Target, ribulose-5-phosphate 4-epimerase/fuculose-1-phosphate aldolase from Paraburkholderia: MHLHNTAGVAVSAQPEGLLPASQHALRFYGQLAYHDYEGLAFTPAEGERLVAHLADHPAMLLRNHGTLTLGRTVAEAYVLMATLLKACEIQIQAQTCGAPLVVPTNAVAARTAEQLYDGGAIEGALEWPALLRKLDRLDRGYRT

Starting antibody Fv, with heavy (HC) and light (LC) chains each numbered sequentially: VH: EVQLVESGGGLVQPGGSLRLSCAASGFTIRDSYIHWVRQAPGKGLEWVAAIDVSSGDTYYADSVKGRFTISADTSKNTAYLQMNSLRAEDTAVYYCSRARYRFRLDVWGQGTLVTVSS VL: DIQMTQSPSSLSASVGDRVTITCRASQDIYINLAWYQQKPGKAPKLLIYSVQYLKSGVPSRFSGSRSGTDFTLTISSLQPEDFATYYCQQLYSYPVTFGQGTKVEIK

Predicted complex (target, then binder):
């Protein structure tokens, strides 16, 4: 899944990329890859290289371009993307005042990332089955 | 607690067969990659095989391709390595390991020794 | 296949020394590298993944870095419990490959 969301593009352009400034960001601690900007559109060769560089990572920031997630299912890729974009939004908003960010220690960040991988939940995070159940109950025009 | 426990190692003659088991507890193997890694006495680590348990896709080192078969049974939460046409160079401690995502091996069993000797 | 060339094959150092182990990939693997520690008679354990990220519970004296295809594991102040064999692993493609190992002995 690939998007050009404003917050995602903005964070992709920062030298540091995604900072561990929220539980959403900690989901990607040690699990976020980066790809340098290579022009307006992906060539087939660039696309193959992007997939190869993902290797052991579920997500990537495409520098100056946007975000990419890869899941075993469409639902998993969507939830990863939503979490990544929220992490980027929180980071951009936290940075607007120009004050230094408070971030956890590397030890706390590593422990939190492992907890989230082993079935922990981000407070207020969207999960695909819950979203589908909510949309079904509301029975609104939530069409593509 | 997350654990992997190997079993089924032992002494076998060249050309023989053996099946290793890797029993998981504290997590389900359904959403995991399971790897087998072996270590000959006094030697380094050598990757043997992997399975993406969710898709059933399997991968093998060239040294074992056609002789070894990796499999998983999600109802028993157990992975297996069927080893056929065993050779002396297959003598090693065999570890099973869980990969987060695809490749980083974040959980290891204690290992089981396989000795191929006449 | 991706070859992982690890050096040195062994070293001796004193408690408190700074220790550096290197691993070179035969091709670009980007950040897709892990380090493992193995003590005698034990299974390997994951120390570091994606070049620089410490597994939970790993002491902060361990660190990793990358320069192109060259990767470095550093122990800033060697402790008695750190004598072990260390392996790098590429996390990039099948077949999975390891470095040949570096044995660290305390002298």
């Amino acid at each position: 899944m690939h998007l050009h969301n404003t917050a995602g593009v903005a964070v992709s352009a920062q030298p540091e990329g995604l900072l561990p400034a929220s539980q959403h960001a900690l989901r990607f601690y040690g699990q976020l890859a980066y790809h340098d900007y290579e022009g307006l559109a992906f060539t087939p060769a660039e696309g193959e290289r992007l997939v190869a560089h993902l290797a052991d990572h579920p997500a990537m920031l495409l520098r100056n371009h946007g975000t990419l997630t890869l899941g075993r299912t469409v639902a998993e890729a969507y939830v990863l993307m939503a979490t990544l974009l929220k992490a980027c939004e929180i980071q951009i908003q936290a940075q607007t005042c120009g004050a230094p960010l408070v971030v956890p220690t590397n030890a706390v960040a590593a422990r939190t990332a492992e907890q989230l991988y082993d079935g922990g939940a981000i407070e207020g995070a969207l999960e695909w089955p819950a979203l589908l159940r909510k949309l079904d109950r509301l029975d609104r025009g939530y069409r593509t | 607690e997350v654990q992997l426990v190997e079993s089924g190692g032992g002494l076998v003659q060249p050309g023989g067969s053996l099946r290793l088991s890797c029993a998981a507890s504290g997590f389900t193997i359904r959403d995991s990659y399971i790897h087998w890694v072996r270590q000959a006495p006094g030697k380094g680590l050598e990757w043997v095989a992997a399975i993406d348990v969710s898709s059933g896709d399997t991968y093998y080192a060239d040294s074992v391709k056609g002789r070894f078969t990796i499999s998983a049974d999600t109802s028993k939460n157990t992975a297996y390595l069927q080893m056929n046409s065993l050779r002396a160079e297959d003598t090693a401690v065999y570890y099973c390991s869980r990969a987060r995502y695809r490749f980083r091996l974040d959980v290891w069993g204690q290992g089981t020794l396989v000795t191929v000797s006449s | 296949d991706i070859q992982m060339t690890q050096s040195p094959s062994s070293l001796s150092a004193s408690v408190g020394d700074r220790v550096t182990i290197t691993c070179r990939a035969s091709q670009d693997i980007y950040i897709n590298l892990a380090w493992y520690q193995q003590k005698p008679g034990k299974a390997p354990k994951l120390l570091i993944y994606s070049v620089q990220y410490l597994k939970s519970g790993v002491p902060s004296r361990f660190s990793g870095s990358r320069s192109g295809t060259d990767f470095t594991l550093t122990i800033s102040s060697l402790q008695p419990e750190d004598f072990a064999t260390y392996y790098c692993q590429q996390l990039y493609s099948y077949p999975v490959t390891f470095g040949q190992g570096t044995k660290v002995e305390i002298k």

All structures and binding outcomes here are computed predictions, not laboratory measurements.

Q: In your view, is LC N32L with LC K55R a gain or a loss for predicted binding?

A: Seemingly a loss, so the starting design remains the parent, the best design so far. LC Asn32 hydrogen bonds to target His57 and the backbone of target His53, whereas leucine only rests against His53. LC Arg55 keeps the lysine's salt bridge to target Glu114. Lost hydrogen bonds, including those of LC Tyr30 and Ser50, may be the cost, but neither mutation is isolated.

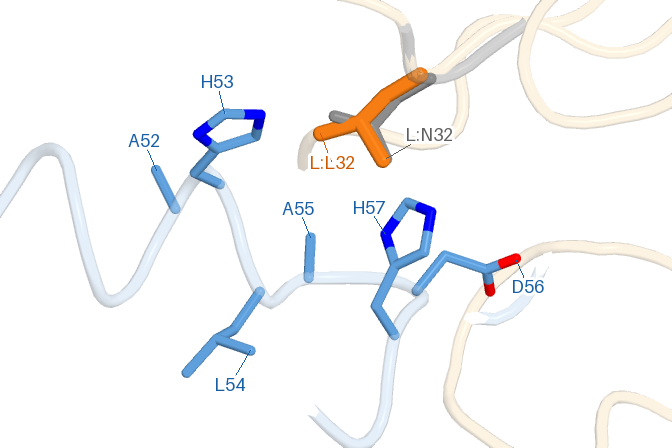
LC N32L near target His53 and His57, with the old side chain gray, the new one orange and target residues blue. The close-ups each come from a single predicted structure, whose polar contacts are dashed; only those that persist from model to model count as bonds in the text.

Q: What's the predicted binding outcome of LC I31L with LC Y49A?

A: No meaningful shift, and the parent stays. LC Ile31 sits against target His57, which leucine only grazes. Alanine gives up the contact between LC Tyr49 and target Gly30. New contacts, from LC Asn32 to the target's Asp56 backbone and from LC Tyr92 to target Ala55, may offset the losses.

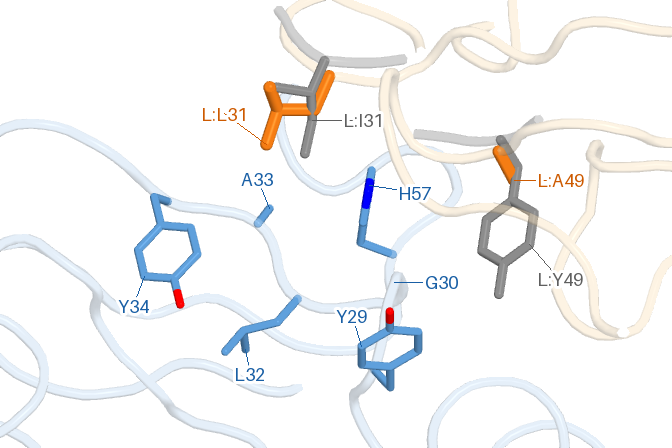
LC I31L and Y49A with target Tyr29, Gly30 and His57.

Q: What would you expect if LC N32L, L91T and Y92A were applied together?

A: Expect roughly unchanged binding, so none is kept. LC Leu32 again trades hydrogen bonds for packing, now against target His53 and Ala55. LC Thr91 touches target Asp56 as leucine did, and LC Ala92 loses the tyrosine's contacts with target Ala52 and His53. The contacts do not explain why these losses are tolerated.

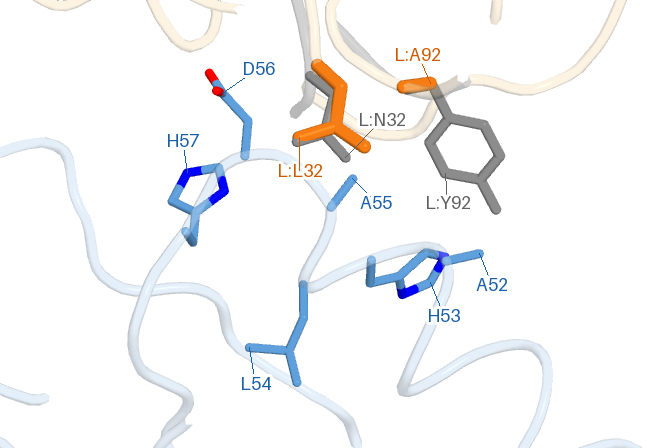
LC N32L and Y92A beside target Ala52 through His57.

Q: Would you call HC S54T with LC I31D and N32L a gain or a loss?

A: A predicted gain, and this becomes the parent. LC Asp31 keeps the packing against target His57 and adds hydrogen bonds to it and to target His53, a carboxylate being a good acceptor for histidine. LC Leu32 lies against both histidines and target Asp56, while HC Thr54 loses serine's hydrogen bond to target Arg72. Plausibly the aspartate replaces the polar contacts that leucine cannot make, though the credit belongs to the set.

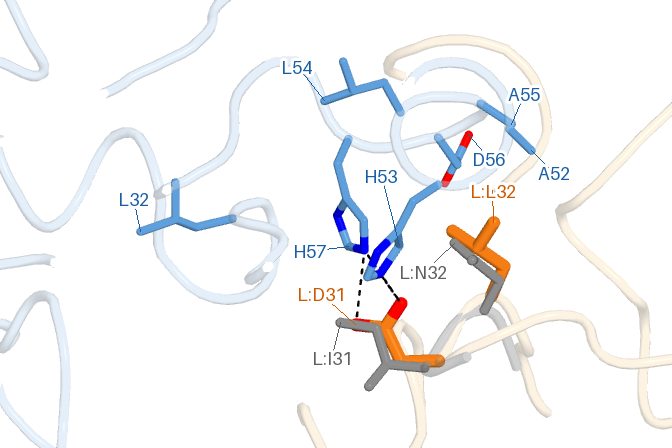
LC I31D and N32L with target His53, Asp56 and His57.

Q: What's the modelled outcome of LC Y49F with LC L91T?

A: An improvement, and both mutations carry forward. In the framework, LC Phe49 covers target Tyr29 as well as Gly30, which the tyrosine already touched. In CDR-L3, LC Thr91 keeps leucine's contact with target Asp56 and adds a hydrogen bond, as a hydroxyl beside a carboxylate can. Either could help. HC Tyr101 also exchanges its hydrogen bonds to target Arg27 and Gln31 for one to the target's Leu70 backbone.

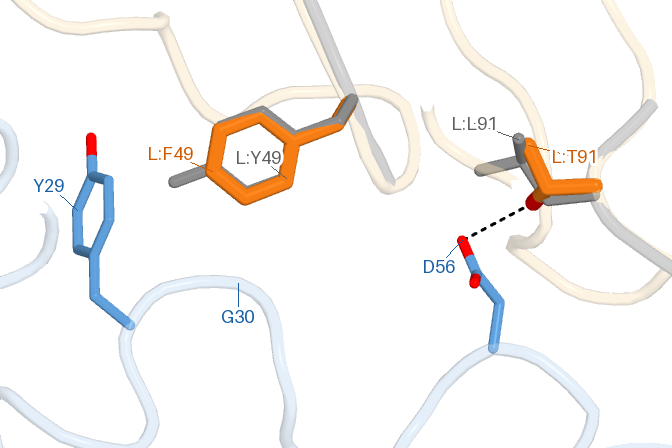
LC Y49F and L91T with target Tyr29, Gly30 and Asp56.

Q: What would you expect from HC T54D with LC L32N and Y92V?

A: Expect much weaker binding, so the parent stands. LC Asn32 recovers its hydrogen bonds to target His53 and His57 but surrenders leucine's packing. HC Asp54 hardly reaches target Arg72, which threonine leans on in the parent, so the opposite charges yield no salt bridge. LC Val92 only brushes target Ala52, where tyrosine made firm contact. Lost packing is a likely cause.

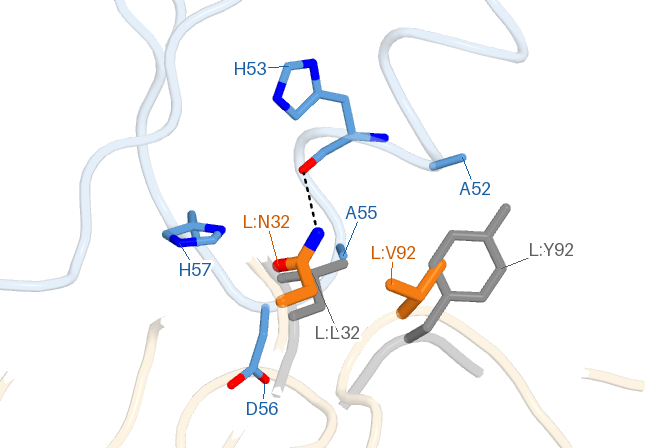
LC L32N and Y92V with target Ala52, His53 and His57.

Q: Is reverting through HC T54S, LC L32N and LC T91L a gain or a loss?

A: A predicted loss, and the parent is unchanged. HC Ser54 and LC Asn32 swap packing for hydrogen bonds to target Arg72 and His57, respectively. However, LC Leu91 cannot keep threonine's bond to target Asp56, and LC Asp31 loses its bond to target His53. Restoring some hydrogen bonds apparently does not repay what the neighbours give up.

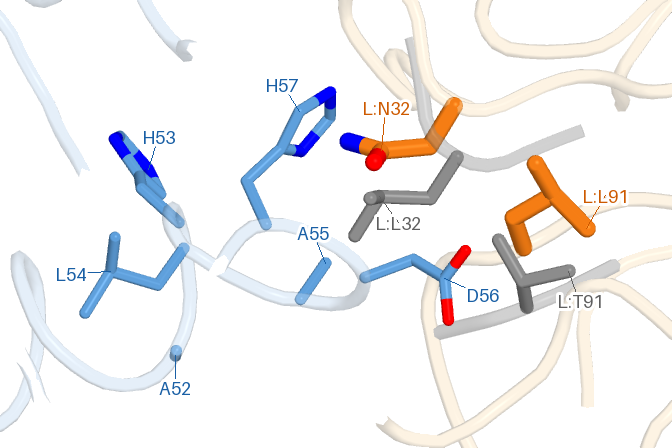
LC L32N and T91L with target His53, Asp56 and His57.

Q: What's the computed outcome of HC Y101G with LC L32A and S56R?

A: A large reduction, and all are discarded. In the parent, HC Tyr101 spans target Ala55 through Pro58, LC Leu32 meets the same stretch, and LC Ser56 sits against target Ala110 and Glu114. The variant cannot be placed reliably on the target, so its contacts are unknown. Removing a central ring and making CDR-H3 more flexible could be responsible, as could either LC mutation.

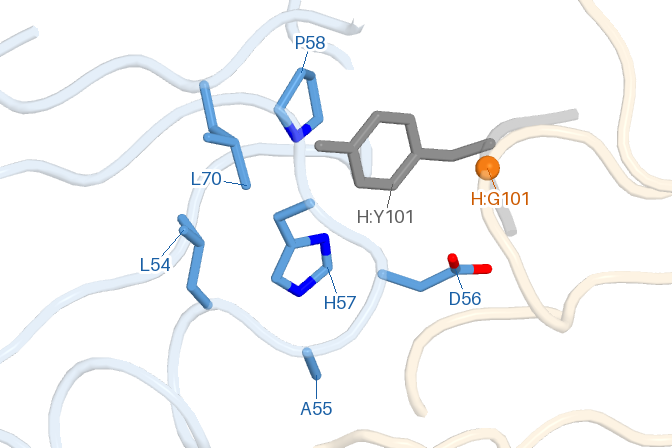
HC Y101G with target Ala55 through Pro58 and Leu70.

Q: What would you expect if HC R104T, LC Y30F and LC L32G were applied?

A: Expect far weaker binding, leaving the parent in place. HC Thr104 still hydrogen bonds to target Asp56, but lacks arginine's salt bridge there and its reach to the target's Gly30 backbone. LC Gly32 loses all of leucine's packing, while LC Phe30 touches target His53 as tyrosine did. The missing charge and missing leucine are the likelier causes.

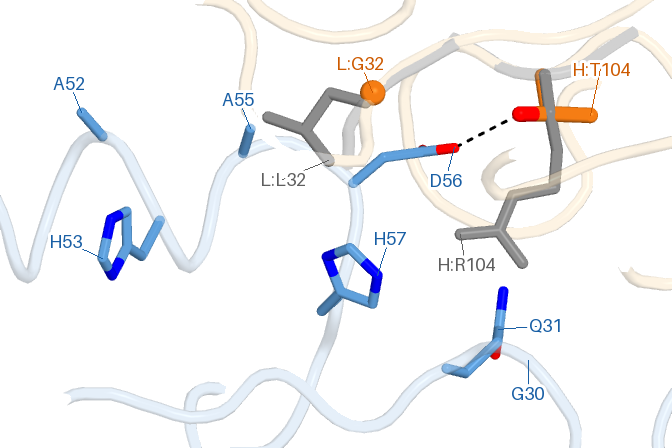
HC R104T and LC L32G with target Gly30, His53 and Asp56.

Q: In your view, is LC Y30R with LC S56T a gain or a loss?

A: A large predicted loss, so neither is kept. LC Arg30 retains tyrosine's contact with target His53, and LC Thr56 adds hydrogen bonds that serine lacked along target Ala110, Arg111 and Glu114. These local contacts do not explain the result. Elsewhere HC Arg98 leaves target Tyr117 and HC Tyr101 leaves target His57, suggesting a disturbed CDR-H3 fit.

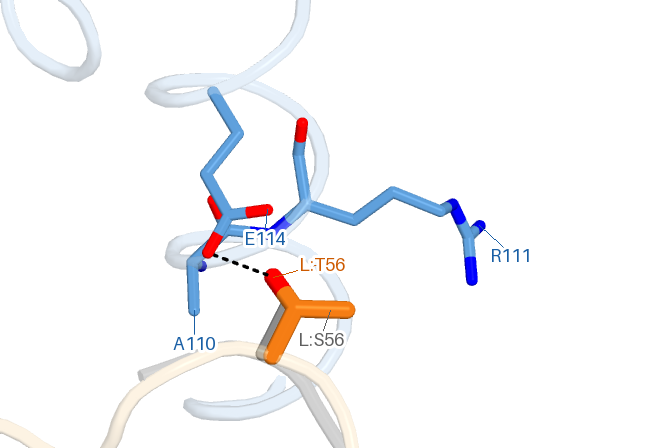
LC S56T with target Ala110, Arg111 and Glu114.

Q: What's the predicted outcome of LC L54F with LC Y92A?

A: An improvement, giving a new parent. LC Leu54 only skims the target, whereas LC Phe54 hydrogen bonds to target Tyr29 through its own backbone. LC Ala92 gives up tyrosine's contact with target Ala52. Meanwhile, target Glu114 gains a salt bridge from HC Arg100 and a hydrogen bond from LC Ser56. Since neither new side chain grips the target, the benefit may come from how the loops settle.

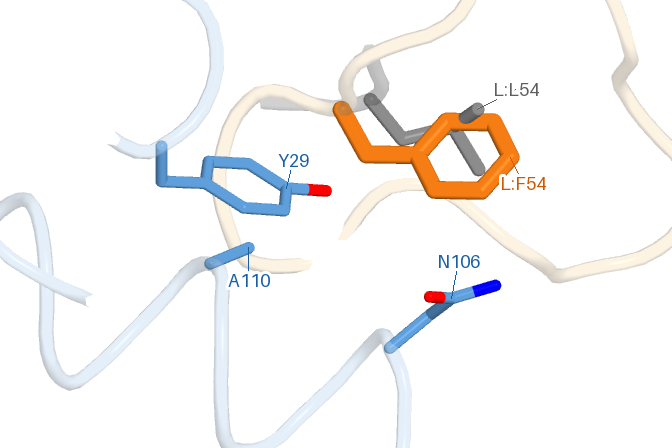
LC L54F with target Tyr29, Asn106 and Ala110.

Q: What would you expect from HC R30M with LC S56Q and T91R?

A: Expect much weaker binding, and no change of parent. LC Arg91 replaces threonine's hydrogen bond with a salt bridge to target Asp56, but HC Arg104 loses its bonds to the target's Gly30 and Asp56 backbone, perhaps because the arginines compete. LC Gln56 drops serine's side-chain bond to target Glu114, and the HC Arg100 salt bridge there disappears. HC Met30 loses only a glancing contact with target Arg72.

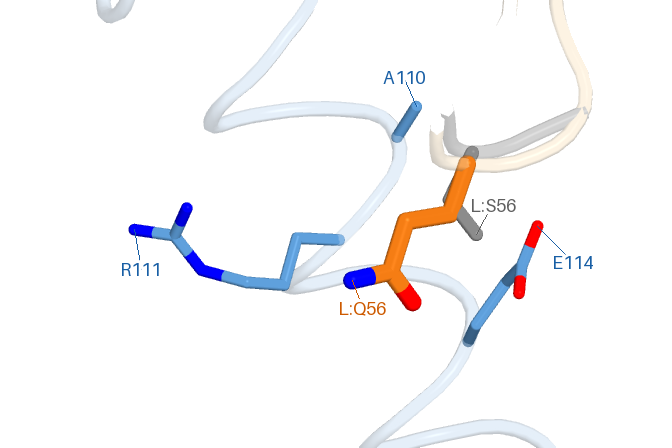
LC S56Q with target Ala110, Arg111 and Glu114.

Q: Would you judge HC F103W with LC F49L a gain or a loss?

A: A predicted loss, so the parent holds. HC Trp103 keeps phenylalanine's contacts with target Asp56 but not with Ala55. LC Leu49 scarcely reaches target Tyr29 and leaves Gly30, a patch that a flat ring may cover better. The salt bridge from HC Asp52 to target Arg72 also goes, so the cause need not be local.

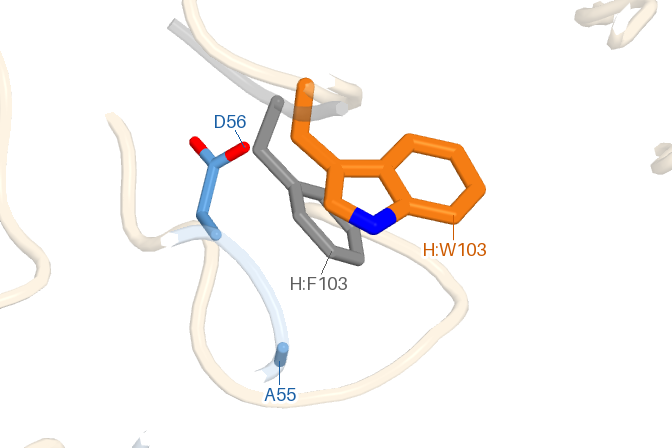
HC F103W with target Ala55 and Asp56.

Q: What's the modelled outcome of LC Y30S with LC L32F?

A: A large reduction, and both are dropped. LC Ser30 loses tyrosine's packing against target Ala52 and His53. LC Phe32 reaches target Leu54 and Ala55 but, unlike leucine, misses Asp56. Salt bridges from HC Asp52 to target Arg72 and from HC Arg100 to target Glu114 also break, hinting that redistributing bulk in CDR-L1 shifts the wider interface.

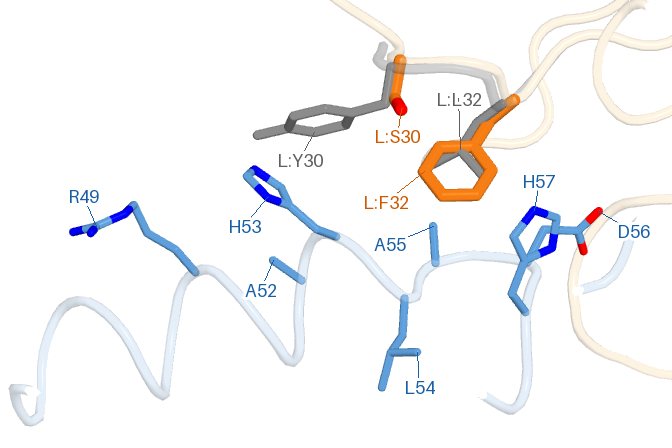
LC Y30S and L32F with target Arg49 and Ala52 through His57.

Q: What would you expect if HC F103Y and LC F54I were applied?

A: Expect about the same binding, so the parent is retained. HC Tyr103 reproduces phenylalanine's contacts with target Ala55 and Asp56. LC Ile54 keeps the backbone bond to target Tyr29, which evidently needs no ring, and adds packing against target Asn106 and Ala110. This may balance the contacts that HC Tyr33 and Asp52 lose with target Arg72.

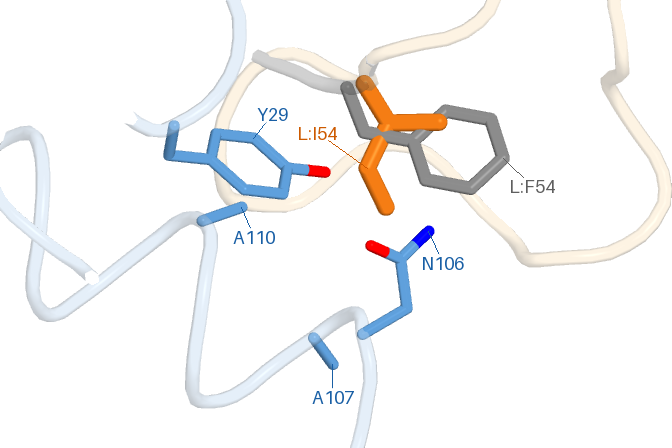
LC F54I with target Tyr29, Asn106 and Ala110.

Q: Is the variant with HC R30D, HC R102Y and LC S56Y a gain or a loss?

A: A large predicted loss, and none is kept. HC Asp30 loses arginine's faint contact with target Arg72, while HC Tyr102 keeps the backbone bond to target Asp56 and adds packing against Ala55. LC Tyr56 extends to target Ala107 but forfeits serine's side-chain bond to target Glu114, which again loses its HC Arg100 salt bridge. That disruption may outweigh the added packing.

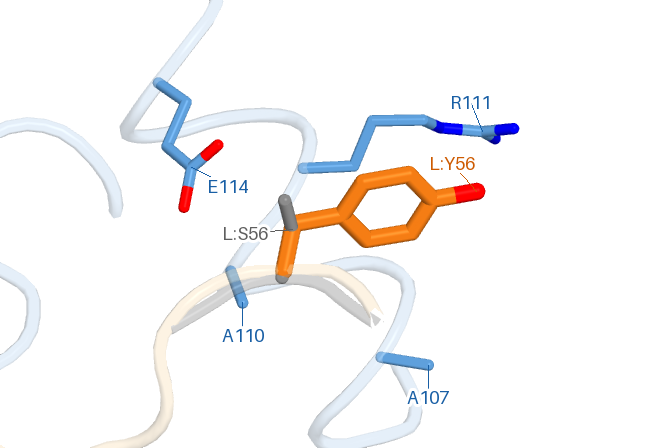
LC S56Y with target Ala107, Ala110, Arg111 and Glu114.

The best design overall comes from round 11 and carries HC S54T with LC I31D, N32L, Y49F, L54F, L91T and Y92A. It is predicted to bind far better than the start, with a confidently modelled interface.

Its sequence: VH: EVQLVESGGGLVQPGGSLRLSCAASGFTIRDSYIHWVRQAPGKGLEWVAAIDVTSGDTYYADSVKGRFTISADTSKNTAYLQMNSLRAEDTAVYYCSRARYRFRLDVWGQGTLVTVSS VL: DIQMTQSPSSLSASVGDRVTITCRASQDIYDLLAWYQQKPGKAPKLLIFSVQYFKSGVPSRFSGSRSGTDFTLTISSLQPEDFATYYCQQTASYPVTFGQGTKVEIK

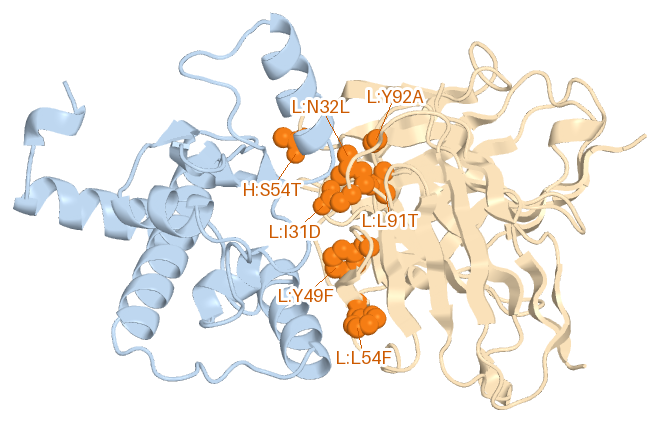
The final complex, with the target pale blue, the binder pale orange and side chains that differ from the start as orange spheres.

The predictions favor a binder built around the target's Ala52 to Pro58 stretch, although mutations always come in groups, so each preference is an inference. Target Asp56 is best served by a positive charge at HC 104 and a small hydroxyl side chain at LC 91, flanked by tyrosine at HC 101 and phenylalanine or tyrosine at HC 103. Target His53 and His57 suit aspartate at LC 31 paired with leucine at LC 32, with a ring at LC 30. Alanine suffices at LC 92.

Around this core, the predictions favor phenylalanine at LC 49 over target Tyr29 and Gly30, and a hydrophobic residue at LC 54 whose backbone reaches target Tyr29. Target Glu114 pairs with LC Lys55, LC Ser56 and HC Arg100, target Asp118 with HC Arg98, and target Arg72 with HC Tyr33, Asp52 and Thr54.

They disfavor combinations that shorten HC Tyr101 or Arg104, remove the ring at LC 30, make LC 32 tiny or aromatic, put arginine at LC 91, or replace LC Ser56, even when the new side chain gains contacts of its own.